The target is a putative conserved secreted protein from Synechococcus sp. NOUM97013, and the sequence shown may be just one domain of it.

Target sequence: MRNQGIDSSKELINIGSQRKDSMKRIFLLCSLIALGSSPALARPWVYLTSFSYGGTGEQCLGAARSALANAGFTREEYTSRFDNQKGGLVEALLTNAPVRAKIECDPKLGITSLAVSGLNNDLTYEKYMELFKAEW

The site has two parts. One runs from the strand residues Phe51 and Ser52 through a glycine-rich loop to Gln59. The other is the end of the chain, from Phe132 and Lys133 in a helix to Glu135 and Trp136.

Our binder is a nanobody, numbered sequentially along its chain rather than by an antibody scheme.

Starting design: QVQLVESGGGLVQAGGSLRLSCAASGSISSIYKTGWYRQAPGKERELVAAIPSDNGKTYYADSVKGRFTISRDNAKNTVYLQMNSLKPEDTAVYYCAARDIETPDRYWGQGTQVTVSS

Predicted starting complex, target first:
């Protein structure tokens, strides 16, 4: 004549424990999602080089603008010219992706500087190589 | 290391023609583009024409379009510049240069003089 008062206490304890675990899982998921969605944690890829351009600074700027257009960098275009238009700086964003290019034609050194940054490594490298191979 | 040797320069009357040659030797497998440049006395060196090592598009400066033709002979590792309808303004030292896809280097030849008399 022992044996049937234990089951109710055990079930109540189990119910409380399962609710506590569910609340912890929900809290952890919300915290992880919030942290994982932060834009401040994005890690862009960057490719950078410098090389001589063979012709004039004006030809270098023309090549830069043409190379950006041909590679699809058509958003937020910006050009700044140096020394009575003997060189300068050109930059733009890729039309359909988070990739930025910046090109400087230094007329004192006769050097092109090329930087491409983006959030996708393969696309960023592909676009970097397209610009590197232009008519410099 | 890459060596470029230009030849074919000389004196020619206006309206005449010359063909320049740029023979490449050495470690040429990574060269992806070869160009012709010119520099007249007291002027900046300017790009005249360029040809990719693949089947991509050639380039010409506006001042030479329709008169000059760049071409390549892969068997001889030689790039040519056919210059027709020459003008006194084409008088310059002409340089061949090549770009390397594996490094940012550009290689230059020694230059060949082209003189166009009126």
């Amino acid at each position: 004549m022992r044996n049937q008062g234990i089951d109710s206490s055990k079930e109540l304890i189990n119910i409380g424990s399962q609710r506590k675990d569910s609340m912890k899982r929900i809290f952890l998921l919300c915290s992880l999602i919030a942290l994982g969605s932060s834009p401040a944690l994005a890690r862009p890829w960057v490719y950078l080089t410098s090389f001589s351009y063979g012709g004039t600074g004006e030809q270098c700027l023309g090549a830069a603008r043409s190379a950006l257009a041909n590679a699809g960098f058509t958003r937020e275009e910006y050009t700044s010219r140096f020394d009575n238009q003997k060189g300068g700086l050109v930059e733009a964003l890729l039309t359909n992706a988070p990739v930025r290019a910046k090109i400087e034609c230094d007329p004192k050194l006769g050097i092109t500087s090329l930087a491409v940054s983006g959030l996708n490594n393969d696309l960023t490298y592909e676009k970097y190589m397209e610009l590197f191979k232009a008519e410099w | 290391q890459v060596q470029l040797v230009e030849s074919g320069g000389g004196l020619v009357q206006a309206g005449g023609s010359l063909r320049l040659s740029c023979a490449a030797s050495g470690s040429i497998s990574s060269i992806y583009k070869t160009g012709w440049y010119r520099q007249a006395p007291g002027k900046e060196r300017e790009l005249v024409a360029a040809i990719p090592s693949d089947n991509g598009k050639t380039y010409y400066a506006d001042s030479v379009k329709g008169r000059f033709t760049i071409s390549r002979d892969n068997a001889k590792n030689t790039v040519y510049l056919q210059m027709n309808s020459l003008k006194p303004e084409d008088t310059a030292v002409y340089y061949c240069a090549a770009r390397d896809i594996e490094t940012p280097d550009r290689y230059w030849g020694q230059g060949t003089q082209v003189t166009v008399s009126s």

Its framework lies against the target's glycine-rich loop, while its binding loops, the CDRs, reach the strand and the chain's end. All structures and binding effects here are computed, and none has been tested by experiment. Each variant is made from the best design so far, the reference, and compared with it.

We begin by changing binder arginine 99 to lysine, which is predicted to bind worse. In CDR3, the arginine rests against the target's Phe51 and Trp136 and hydrogen-bonds to the backbone of Phe132. Lysine only grazes Phe132 and Trp136. It keeps the charge, so the loss probably reflects arginine's flat guanidinium group, which suits both aromatic rings and backbone carbonyls.

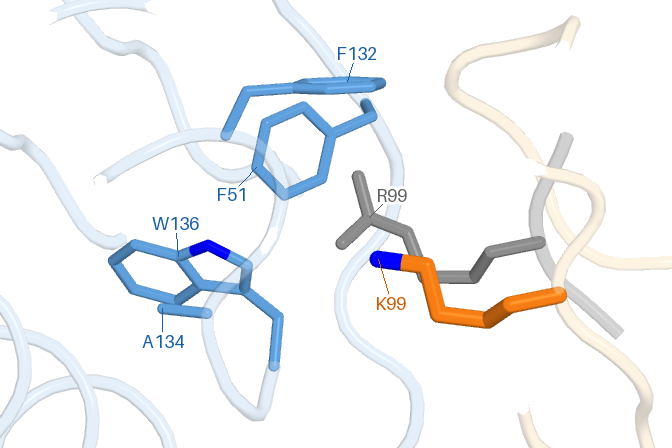
Arginine 99 to lysine near the target's Phe51, Phe132 and Trp136, with the old side chain gray, the new one orange and target residues blue. Here and below, any dashes link polar atoms that lie close in one sampled model; the text goes by what most predictions agree on, which may be fewer bonds.

Changing arginine 99 to isoleucine comes out far behind in the prediction. The binder has no reliable placement, so there are no new contacts to read. A short, branched hydrocarbon presumably can replace neither the arginine's reach nor its hydrogen bond.

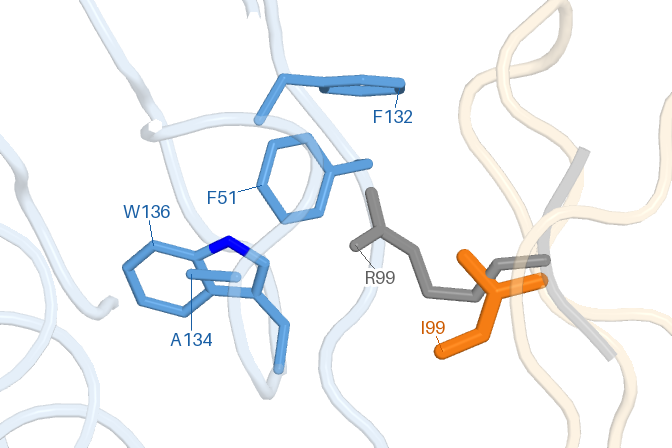
Arginine 99 to isoleucine, with the target's Phe51, Phe132 and Trp136.

Further along CDR3, arginine 106 to tyrosine is predicted to bind much worse. This arginine hydrogen-bonds to the target backbone at Ser52 and Trp136 and lies against Tyr53, linking both parts of the site. With tyrosine the binding position becomes uncertain, perhaps because a rigid ring with one hydroxyl cannot make that link.

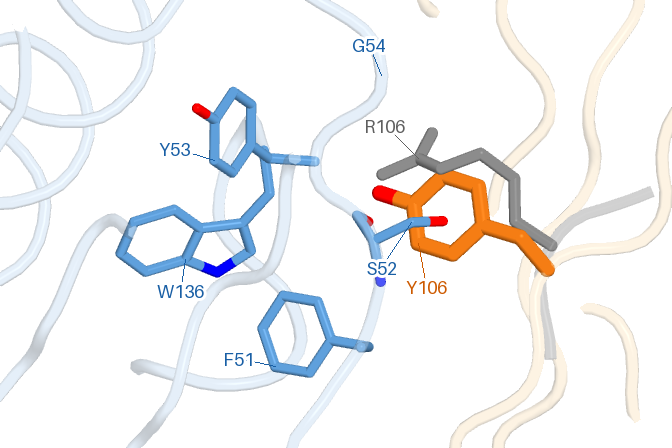
Arginine 106 to tyrosine, with the target's Ser52, Tyr53 and Trp136.

Next, alanine 50 to valine, tyrosine 59 to histidine and arginine 99 to glutamate together fall far behind in the prediction. In the reference's CDR2, Ala50 brushes the target's Glu135 and Tyr59 leans on it. The variant yields no dependable complex. Reversing the charge at 99 is a plausible cause, but the three effects cannot be separated.

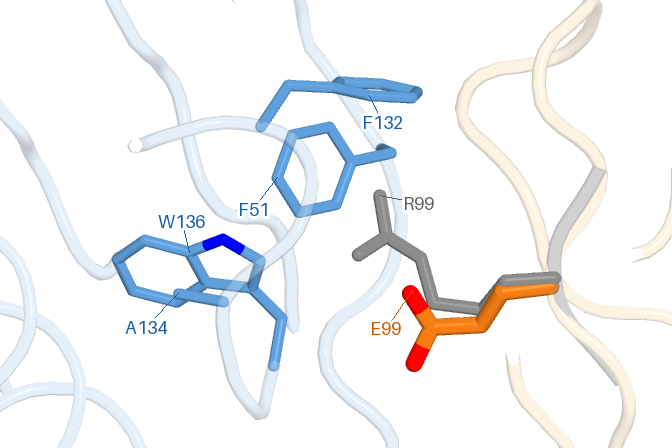
Arginine 99 to glutamate, laid onto the earlier design's pose, with the target's Phe51, Phe132 and Trp136.

With proline 104 to tyrosine, predicted binding is worse. The CDR3 proline sits against the target's Phe51. Tyrosine touches both Phe51 and Phe132, and binder Glu44 gains a salt bridge to the target's Lys86. However, binder Tyr32 loses its packing on Phe132, and binder Tyr59 leaves Glu135. The larger ring may displace its neighbors, or the loop may miss proline's stiffness.

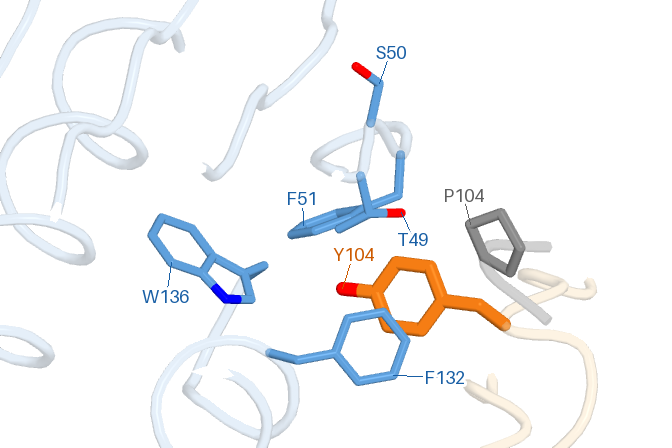
Proline 104 to tyrosine, with the target's Phe51, Phe132 and Trp136.

Isoleucine 101 to methionine, also in CDR3, comes out behind in the prediction. Both side chains lie against the target's Met129 and Lys133, so the contacts do not explain the difference. Methionine's greater flexibility may be a cost.

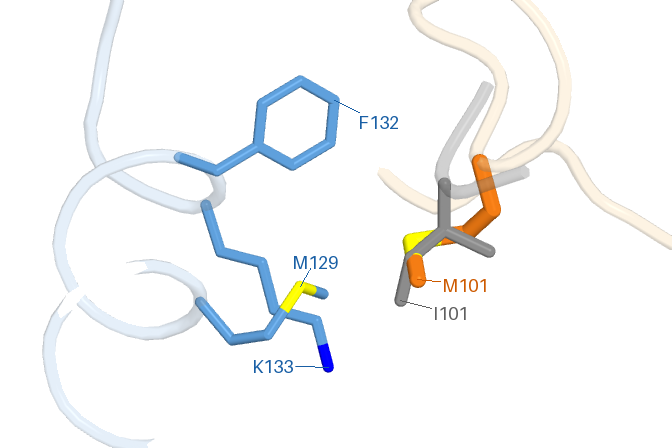
Isoleucine 101 to methionine, with the target's Met129, Phe132 and Lys133.

The combination of lysine 57 to isoleucine, tyrosine 59 to histidine and arginine 99 to histidine is predicted to bind far worse. Lys57, in CDR2, only skims the target's Glu135, while the other two make the contacts we have seen. The model finds no settled position for this variant. Histidine is shorter than arginine and mostly neutral, which could matter at 99, though no change is isolated here.

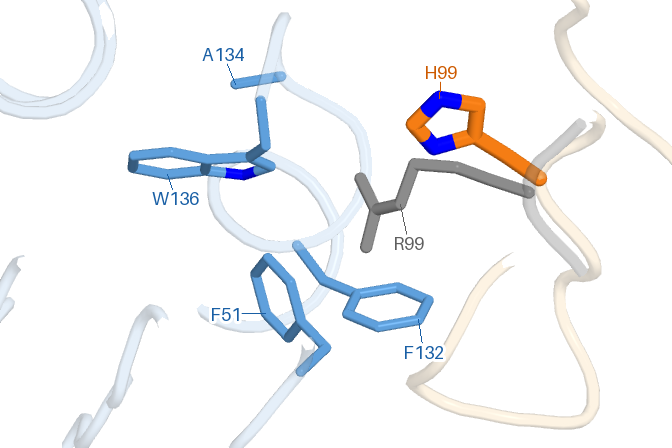
Arginine 99 to histidine, with the target's Phe51, Phe132 and Trp136.

Arginine 106 to glutamate lands far behind in the prediction, with no trustworthy pose. The arginine donates hydrogen bonds to the target backbone at Ser52 and Trp136. A carboxylate cannot donate them, and it would probably be repelled by the same oxygens.

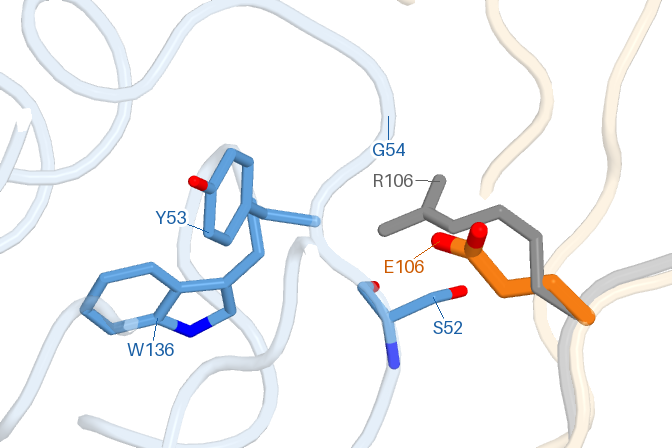
Arginine 106 to glutamate, laid onto the earlier design's pose, with the target's Ser52, Tyr53 and Trp136.

In CDR2, serine 53 to threonine is predicted to bind better, and this variant becomes the reference. Neither residue keeps a steady contact with the target, so the interface offers no direct explanation. The added methyl group might restrain the loop.

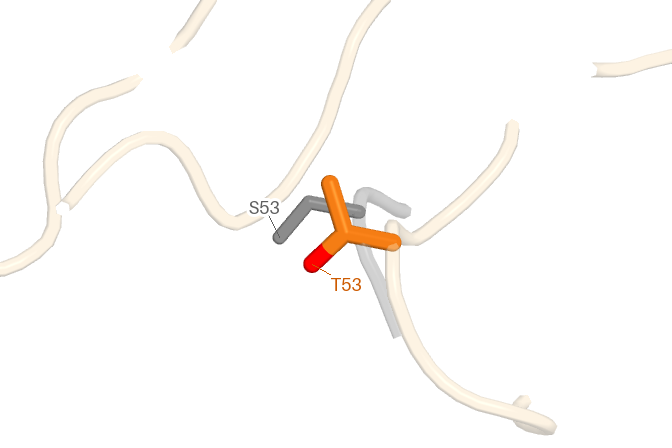
Serine 53 to threonine, with no target residue close enough to be drawn.

On this background, arginine 99 to lysine comes out far behind in the prediction. The arginine's hydrogen bond to the target backbone at Phe132 gives way to one from lysine at Ala134. Apparently a bond to a nearby part of the backbone is no equal substitute in this setting.

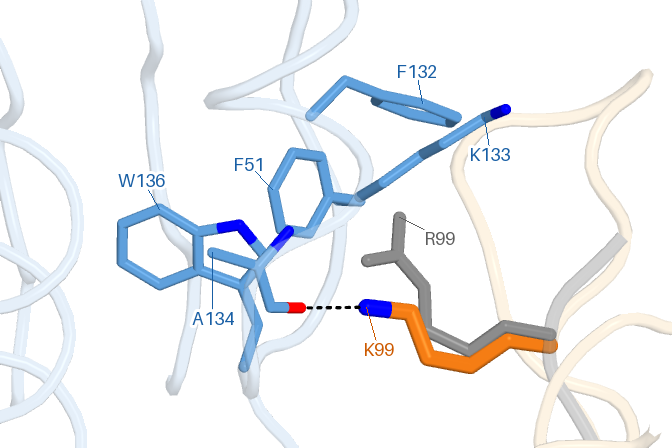
Arginine 99 to lysine, with the target's Phe132, Ala134 and Trp136.

Within CDR3, arginine 99 to leucine, aspartate 105 to threonine and arginine 106 to tyrosine are together predicted to bind much worse. Asp105 has no lasting target contact, but both arginines bond to the target's backbone, and without them the binder cannot be placed with confidence. The tyrosine change was already costly alone, so it may account for much of this.

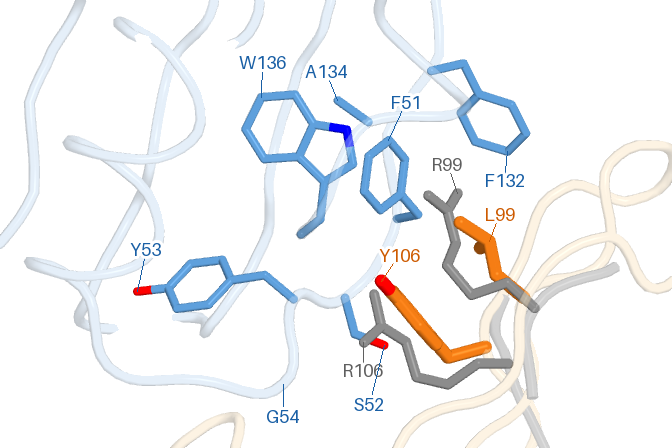
Arginine 106 to tyrosine and arginine 99 to leucine, with the target's Phe51, Ser52, Tyr53, Phe132 and Trp136.

Aspartate 105 to leucine comes out behind in the prediction. Neither side chain engages the target consistently, which leaves the result unexplained by contacts. The aspartate may help shape CDR3, or leucine may be poorly suited to a position exposed to water.

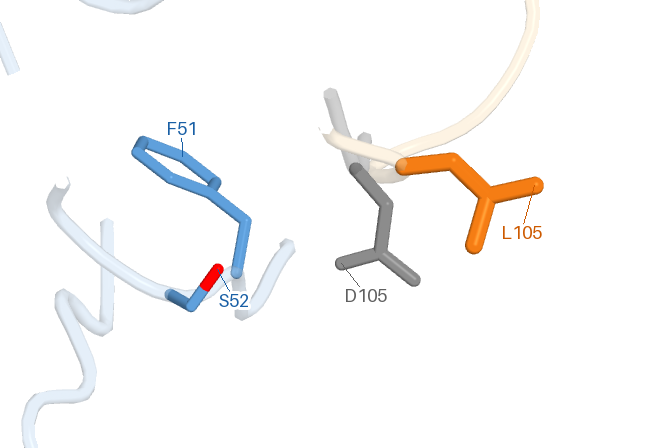
Aspartate 105 to leucine, with the target's Phe51 and Ser52.

Threonine 34 to valine, in CDR1, comes out ahead in the prediction and joins Thr53 in the reference. Again there is no steady target contact before or after. Valine has nearly the same shape, with a methyl in place of the hydroxyl, so it may pack better within the nanobody.

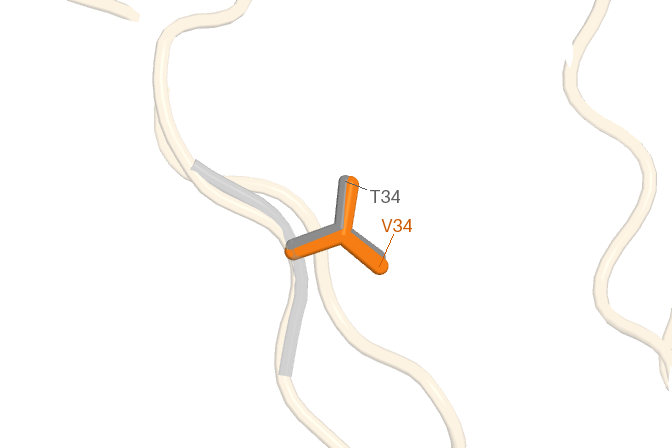
Threonine 34 to valine, with no target residue near enough to be drawn.

Nearby, tyrosine 32 to glutamine is predicted to bind worse. The tyrosine lies against the target's Phe132 and Lys133 and hydrogen-bonds to the Phe132 backbone, and glutamine keeps none of this. Binder Lys33 also loses its bond to the Lys133 backbone, while binder Tyr59 and Ile101 slip off Glu135 and Met129. New contacts from binder Glu44, Glu46 and Pro104 seem too little to compensate.

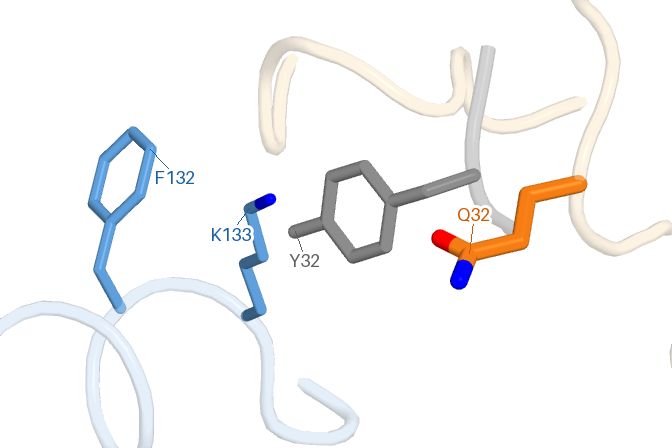
Tyrosine 32 to glutamine, with the target's Phe132 and Lys133.

Tyrosine 32 to alanine, proline 52 to lysine and arginine 99 to lysine together come out ahead in the prediction, giving a new reference. Ala32 gives up the tyrosine's contacts, and Lys99 only brushes the target's Ala134 and Trp136. But in CDR2, where proline had no steady contact, Lys52 packs against the target's Glu135 and forms a salt bridge with it. Binder Lys33 leaves Glu135 and the Lys133 backbone to bond with the Trp136 backbone, and the framework gains contacts at the target's Gly54 and Gly57.

Lysine 99 alone was unfavorable on both earlier backgrounds, so context appears to matter. The new salt bridge is an appealing explanation, but no variant tests Lys52 or Ala32 alone, and the credit belongs to the combination.

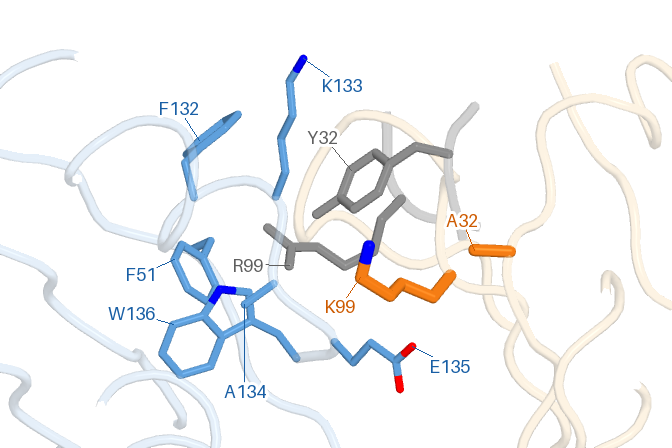
Arginine 99 to lysine and tyrosine 32 to alanine, with the target's Phe132, Lys133, Glu135 and Trp136.

Changing arginine 106 to leucine is predicted to bind far worse. In this reference, the arginine still hydrogen-bonds to the target's Trp136 backbone, whereas leucine merely grazes Gly54. Binder Arg45 also loses its packing on Gly54, and binder Thr103 on Phe132. As with tyrosine and glutamate, the likely problem is the loss of a long, positively charged hydrogen-bond donor.

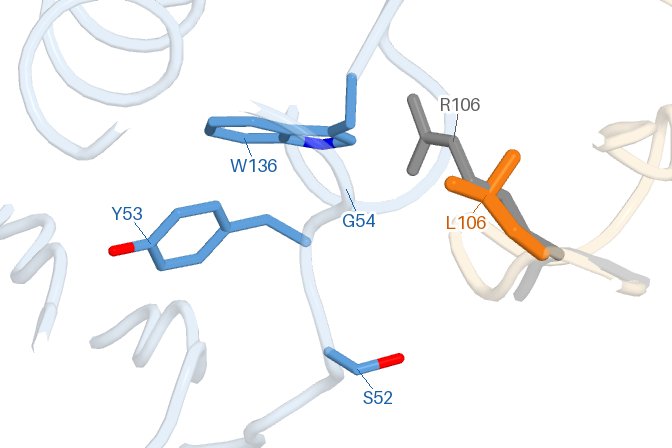
Arginine 106 to leucine, with the target's Ser52, Tyr53, Gly54 and Trp136.

The best design overall carries Ala32, Val34, Lys52, Thr53 and Lys99. It is predicted to bind far better than the start, and its modeled interface is confident.

Final design: QVQLVESGGGLVQAGGSLRLSCAASGSISSIAKVGWYRQAPGKERELVAAIKTDNGKTYYADSVKGRFTISRDNAKNTVYLQMNSLKPEDTAVYYCAAKDIETPDRYWGQGTQVTVSS

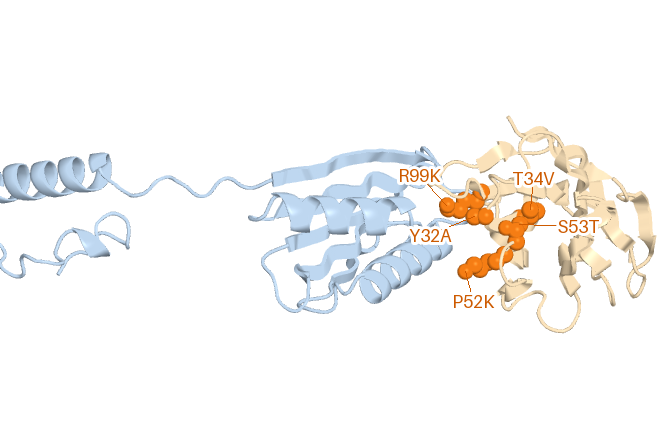
The whole final complex, with the target pale blue, the binder pale orange and the side chains that differ from the start as orange spheres.

So what does this target want? The predictions favor a framework fitted to its loop: binder Tyr37, Glu46 and Trp108 pack along Gly54 to Thr56, while binder Glu44, Arg45 and Leu47 hydrogen-bond to the stretch from Gly54 to Gln59. These positions were never varied, so their support is structural only.

At the end of the target chain, the predictions favor long, basic side chains. Binder Arg106 and Lys33 bond to the Trp136 backbone, and binder Lys52 pairs with Glu135. Binder Glu102 supplies the opposite charge for the target's Lys133. Against the aromatic patch of Phe51, Phe132 and Trp136, a compact proline at binder position 104 is preferred to tyrosine. Away from direct contact, Val34 and Thr53 are favored.

The predictions argue most strongly against replacing binder Arg106, or putting hydrophobic residues at 99, and they also disfavor methionine at 101 and leucine at 105. Binder Tyr32 and Arg99 are costly to change singly in the ways tried, and their replacement is favored only as a pair, alongside Lys52.